Q: The target is a BPL/LPL catalytic domain-containing protein from unclassified Verrucomicrobiota: MFHELIVIDDPTPRPGPLNMAVDEVLLTTARAAILRFYRWNAPSVSFGYCVRFDEAREIAGNRDVVRRWTGGGIVPHGEDLTYSIMSAENF

The starting minibinder is: RPYVFIGPNKPLKKVAPGRWEANDIFYFRDEDDELHEEPAHPELERDGNRYTFTLTDEDGDTQTVTWRR

A: All structures and binding outcomes here are computed predictions, not measurements.

Q: What comes of the binder changes p.Pro8Val, in the N-terminal loop, and p.Leu55Val, in strand 5?

A: The mutant is a poorer predicted binder. Pro8 rests against target Met20 and Arg68, whereas valine meets target Tyr83 instead. Val55 keeps only a faint touch on target Ile85.

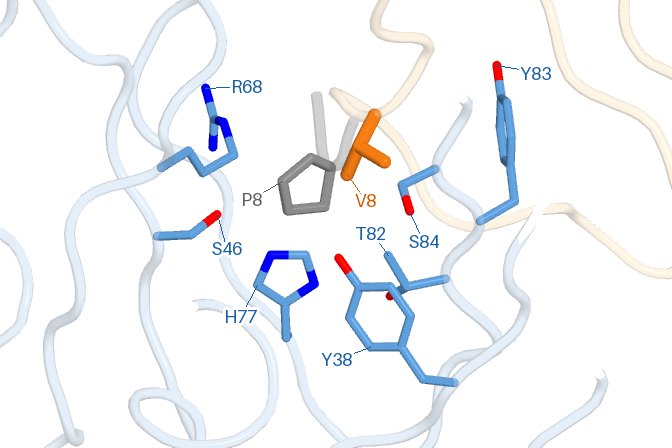
Binder p.Pro8Val, old side chain gray and new orange, with target Arg68, His77 and Tyr83 in blue. In every panel, a dashed line is a polar contact in that particular model; some don't hold up in repeat predictions, and the text doesn't count them.

Q: And p.Val4Asp with p.Asn9Pro, both in that loop?

A: A predicted gain, making this the incumbent. Asp4 gives up valine's backbone hydrogen bond to target Ser87, but Pro9 settles against target Met20, Arg68 and His77, where asparagine only skims the surface. Binder Lys10 gains a backbone bond to target Tyr83, perhaps because proline stiffens the loop.

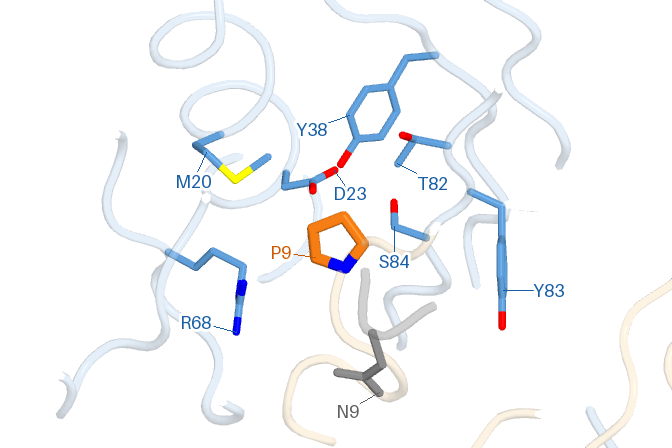
Binder p.Asn9Pro near target Met20, Arg68 and Tyr83, old binder overlaid on the new pose.

Q: What about p.Asp24Trp in strand 3 and p.Val65Met in strand 6?

A: They are predicted to be very damaging, with no reliable pose to explain why. In the incumbent, Asp24 hydrogen-bonds to target Tyr83 and Val65 meets target Val7. Larger side chains may not fit.

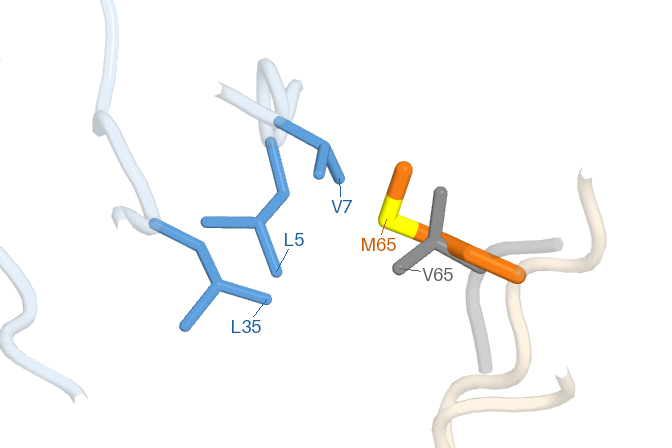
Binder p.Val65Met overlaid on the earlier pose, near target Leu5, Val7 and Leu35.

Q: How do p.Pro9Ala and, in strand 6, p.Gln63Leu fare?

A: A large predicted loss. Ala9 keeps target Met20 and adds backbone bonds, but leaves target Arg68 and His77. Leu63 lacks the amide that hydrogen-bonds to target Phe2's backbone, and loses target Met1 too.

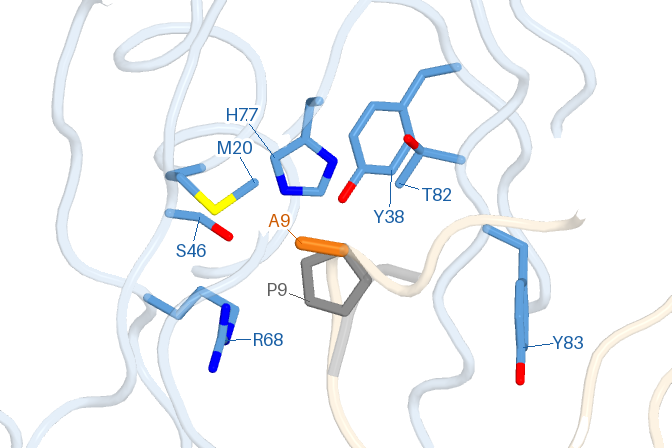
Binder p.Pro9Ala with target Met20, Arg68 and His77.

Q: Suppose p.Gln63Ile comes with p.Tyr51His in strand 5?

A: That is expected to be a weaker binder. Either residue at 51 only grazes target Asp9. Ile63 retains target Met1 but again forfeits the bond to target Phe2, suggesting that glutamine's polar tip matters.

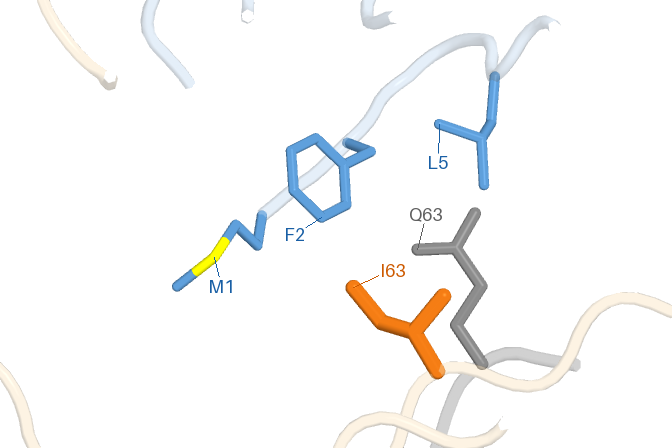
Binder p.Gln63Ile with target Met1, Phe2 and Leu5.

Q: What of p.Lys10His in the loop, plus p.Leu55Phe?

A: The pair is predicted to be harmful. His10 preserves the backbone bond to target Tyr83, and Phe55 engages target Met1, Phe2, Leu5 and Ile85 more fully than leucine. Binder Ile6 and Phe26 each lose packing, however, so the ring may disturb the fit elsewhere.

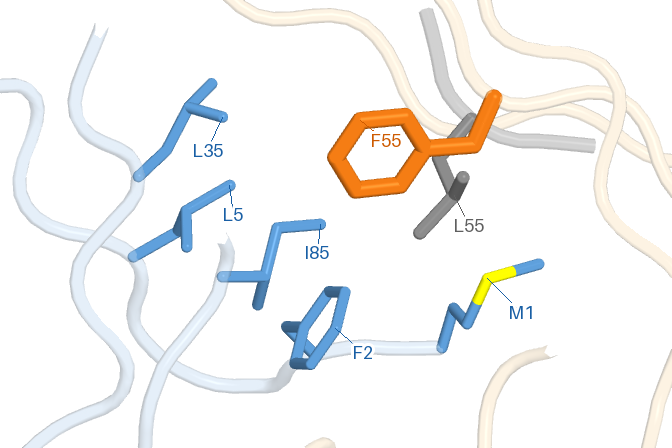
Binder p.Leu55Phe with target Met1, Phe2, Leu5 and Ile85.

Q: And p.Tyr3Leu with p.Asp4Val, near the N-terminus?

A: They are predicted to be tolerated, and the incumbent stays. Neither position grips the target before or after. Restoring valine without an evident cost points to Pro9 as the likelier source of the earlier gain.

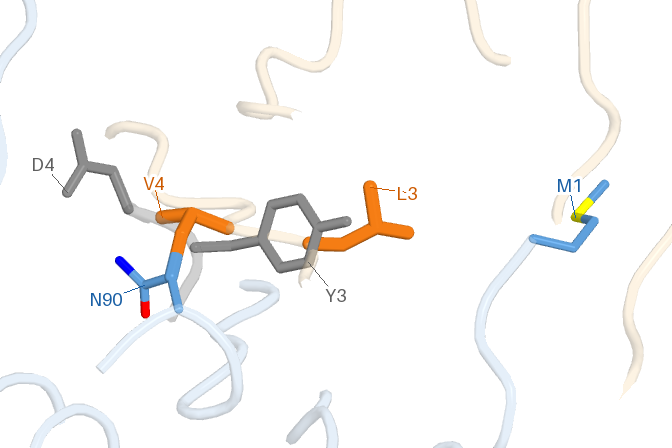
Binder p.Tyr3Leu and p.Asp4Val near target Met1 and Asn90, old binder overlaid on the new pose.

Q: What happens with p.Tyr3Arg and p.Lys10Phe?

A: These are predicted to be harmless, but are not kept. Arg3 turns glancing contacts into packing against target Leu27, Thr28 and Ala88. Phe10 holds target Tyr83 as lysine does, consistent with a backbone bond that many side chains allow.

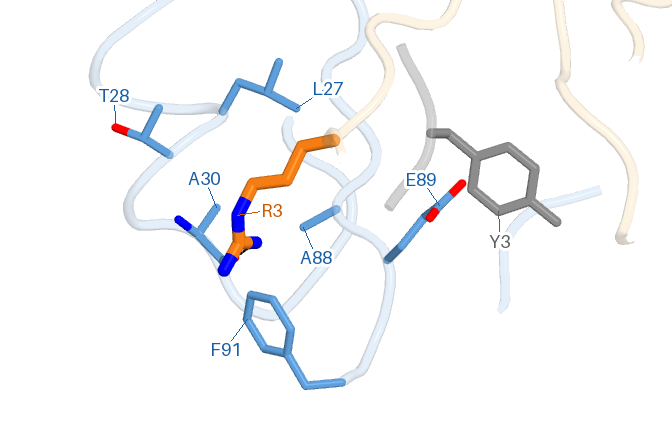
Binder p.Tyr3Arg near target Leu27, Thr28 and Ala88, old binder overlaid on the new pose.

Q: How about p.Leu12Met in the loop and p.Arg69Glu at the C-terminus?

A: A predicted loss. Met12 reproduces leucine's contacts with target Phe37, Leu81 and Tyr83. The charge reversal is the likelier cause, since it removes a salt bridge to target Asp9, which also loses its hydrogen bond from binder Trp67.

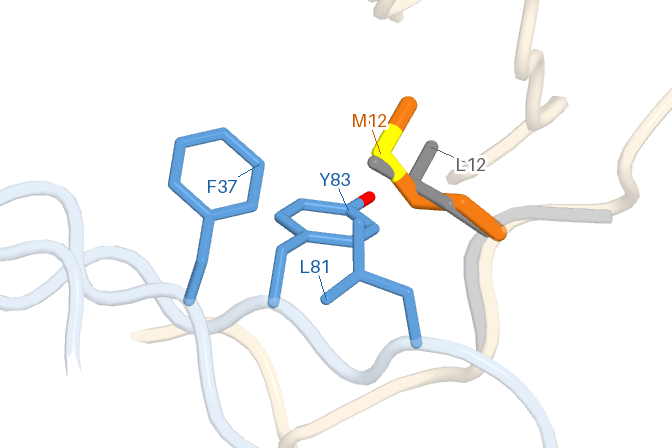
Binder p.Leu12Met with target Phe37, Leu81 and Tyr83.

Q: And p.Leu12Arg with p.Asp57Glu in strand 5?

A: This is a much poorer predicted binder, and its placement is uncertain. The incumbent's Leu12 lies against target Phe37 and Tyr83, and its Asp57 against target Met1. Burying arginine's charge in leucine's hydrophobic site is a plausible problem.

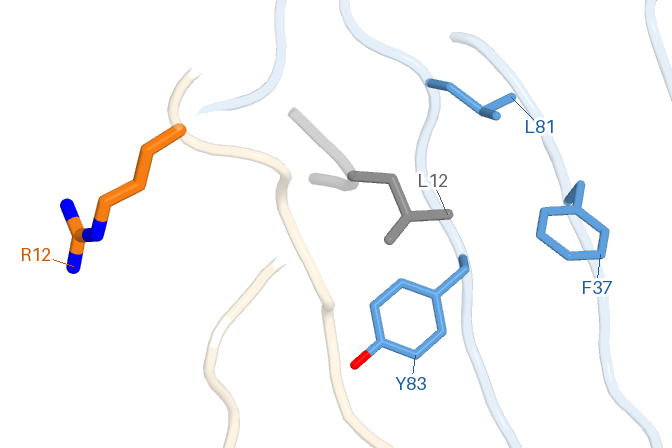
Binder p.Leu12Arg overlaid on the earlier pose, near target Phe37, Leu81 and Tyr83.

Q: What do p.Leu55Glu and, in strand 6, p.Thr62Tyr do?

A: They are predicted to be very harmful. Glu55 loses leucine's light contacts with target Phe2 and Ile85, while binder positions 57 and 62 part from target Met1. A carboxylate probably suits this oily patch poorly.

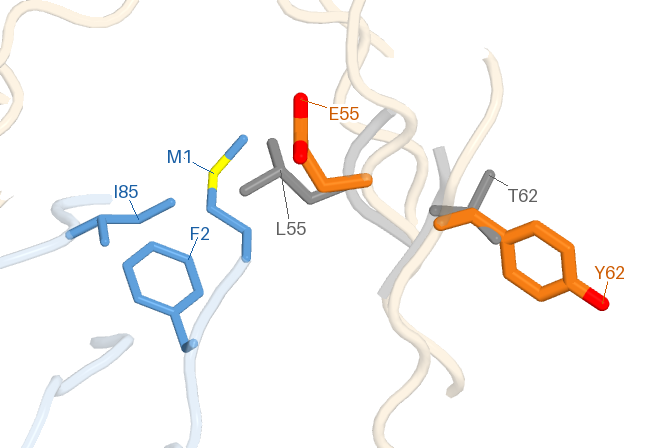
Binder p.Leu55Glu and p.Thr62Tyr with target Met1, Phe2 and Ile85.

Q: What about p.Pro9Asn with p.Trp67Tyr in strand 6?

A: The mutant is expected to bind more weakly. Asn9 surrenders proline's packing and merely brushes target Arg68 and Val75. Tyr67 still covers target Val7, Asp9 and Phe37, though without tryptophan's hydrogen bond.

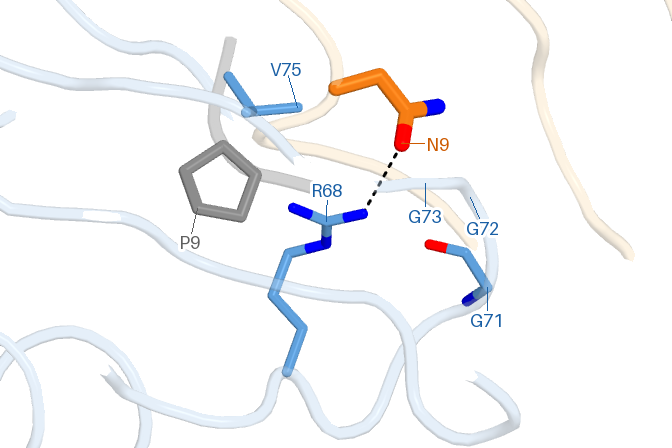
Binder p.Pro9Asn near target Arg68 and Val75, old binder overlaid on the new pose.

Q: And if p.Trp67Tyr accompanies p.Phe53Trp in strand 5?

A: That is predicted to be tolerated, leaving the incumbent in place. Trp53 keeps target Leu35 and Phe37 and adds Tyr83, while Tyr67 again lacks the hydrogen bond. Unless Trp53 compensates, the previous loss probably stems from removing proline.

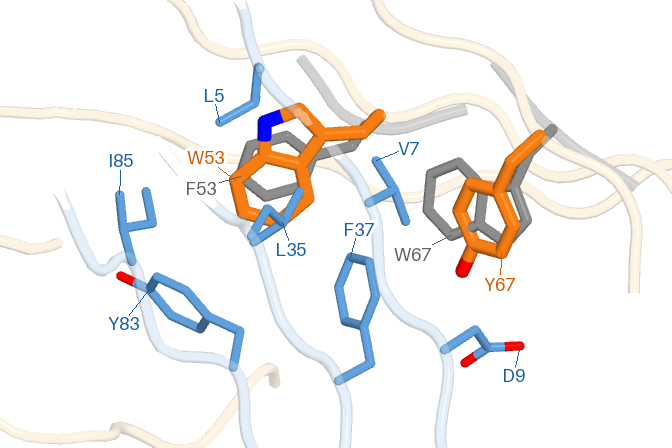
Binder p.Phe53Trp and p.Trp67Tyr with target Asp9, Leu35, Phe37 and Tyr83.

Q: How do the loop changes p.Ile6Val and p.Gly7Ala fare?

A: They are predicted to be advantageous, and both join the incumbent. Val6 keeps isoleucine's contacts with target Phe2 and Ile85 and adds Phe91. Where glycine hardly reaches target Ile85, Ala7 packs against it and forms a backbone bond. Reduced flexibility may help this strand-like pairing.

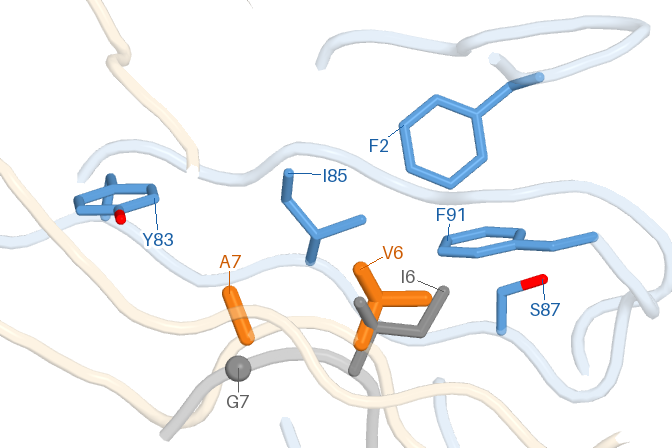
Binder p.Ile6Val and p.Gly7Ala with target Phe2, Ile85 and Phe91.

Q: What follows from p.Asp4Thr with p.Pro9Asn?

A: A poorer predicted binder, with a shifted pose. Unlike the loosely placed aspartate, Thr4 hydrogen-bonds to target Ser87, Glu89 and Phe91. That apparently cannot offset losing proline's fit against target Met20, Arg68 and Ser84.

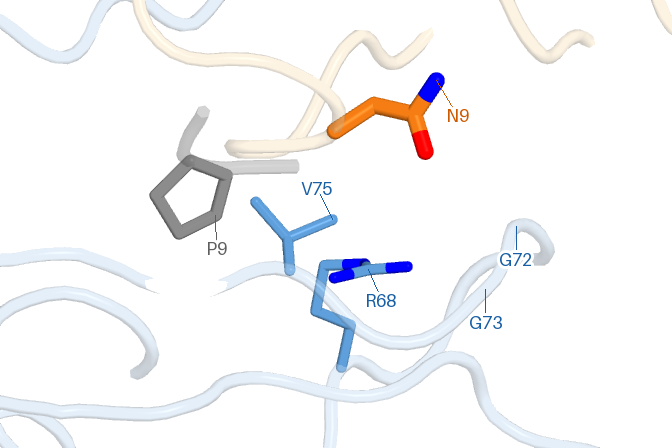
Binder p.Pro9Asn near target Arg68, Gly72 and Val75, old binder overlaid on the new pose.

Q: And p.Pro9Gly with p.Phe28Tyr in strand 3?

A: They are predicted to be damaging. Gly9 trades proline's packing for backbone hydrogen bonds to target Tyr38 and Ser84, and Tyr28 loses phenylalanine's contact with target Phe91. Either change could be responsible.

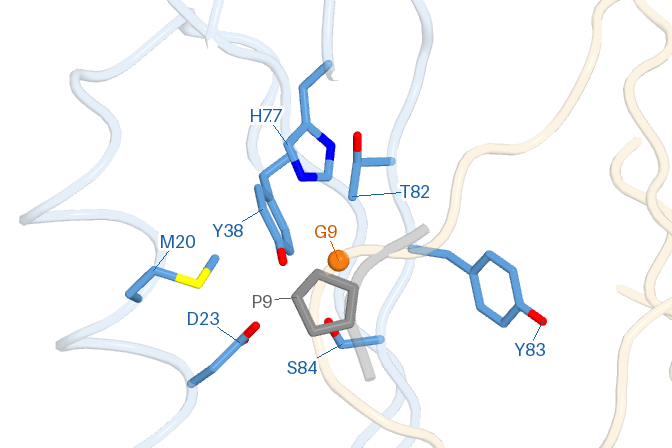
Binder p.Pro9Gly with target Met20, Tyr38 and Ser84.

Q: What about p.Trp67Phe with p.Arg69Gln?

A: They are predicted to be harmless, and the incumbent stands. Phe67 preserves the aromatic packing, although the hydrogen bond and salt bridge to target Asp9 both disappear. Those bonds seem dispensable, so Glu69's trouble may be charge repulsion.

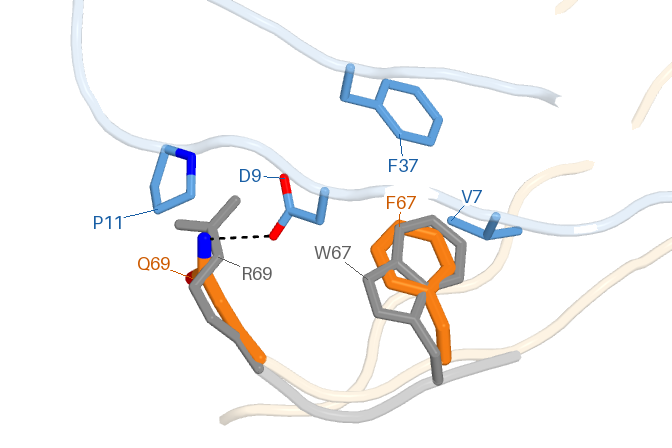
Binder p.Trp67Phe and p.Arg69Gln with target Val7, Asp9, Pro11 and Phe37.

Q: Which design is best overall?

A: The incumbent, a far better predicted binder than the start, has a confidently modelled interface and carries p.Val4Asp, p.Ile6Val, p.Gly7Ala and p.Asn9Pro: RPYDFVAPPKPLKKVAPGRWEANDIFYFRDEDDELHEEPAHPELERDGNRYTFTLTDEDGDTQTVTWRR

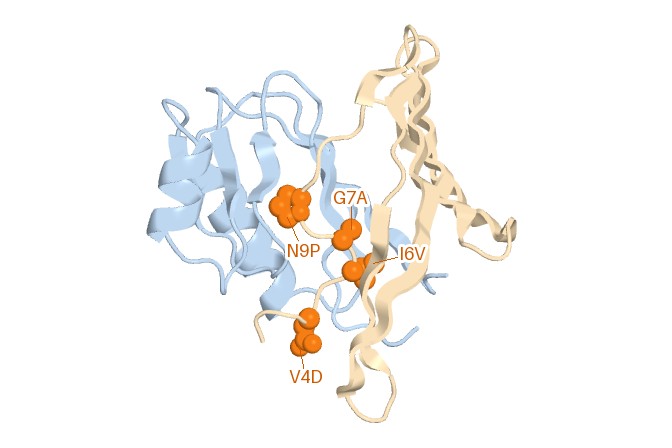
The final complex, target pale blue and binder pale orange, with changed side chains as orange spheres.

Q: What does this target want from a binder?

A: The predictions favor a loop whose backbone pairs with target Leu81, Tyr83 and Ile85. On the binder, that goes with compact Val6 and Ala7, proline at 9 against target Met20 and Arg68, and a hydrophobic residue at 12. Positions 3, 4 and 10 appear more permissive.

Across the binder's sheet, they favor aromatics at 53 and 67 beside target Phe37, a medium-sized hydrophobe at 55, and hydrogen bonds from Asp24 and Gln63 to target Tyr83 and Phe2, respectively.

Because the changes come in pairs, individual preferences remain inferences. The predictions argue against replacing binder Pro9, putting charge at 12 or 55, enlarging 24 and 65 together, or facing target Asp9 with an acid.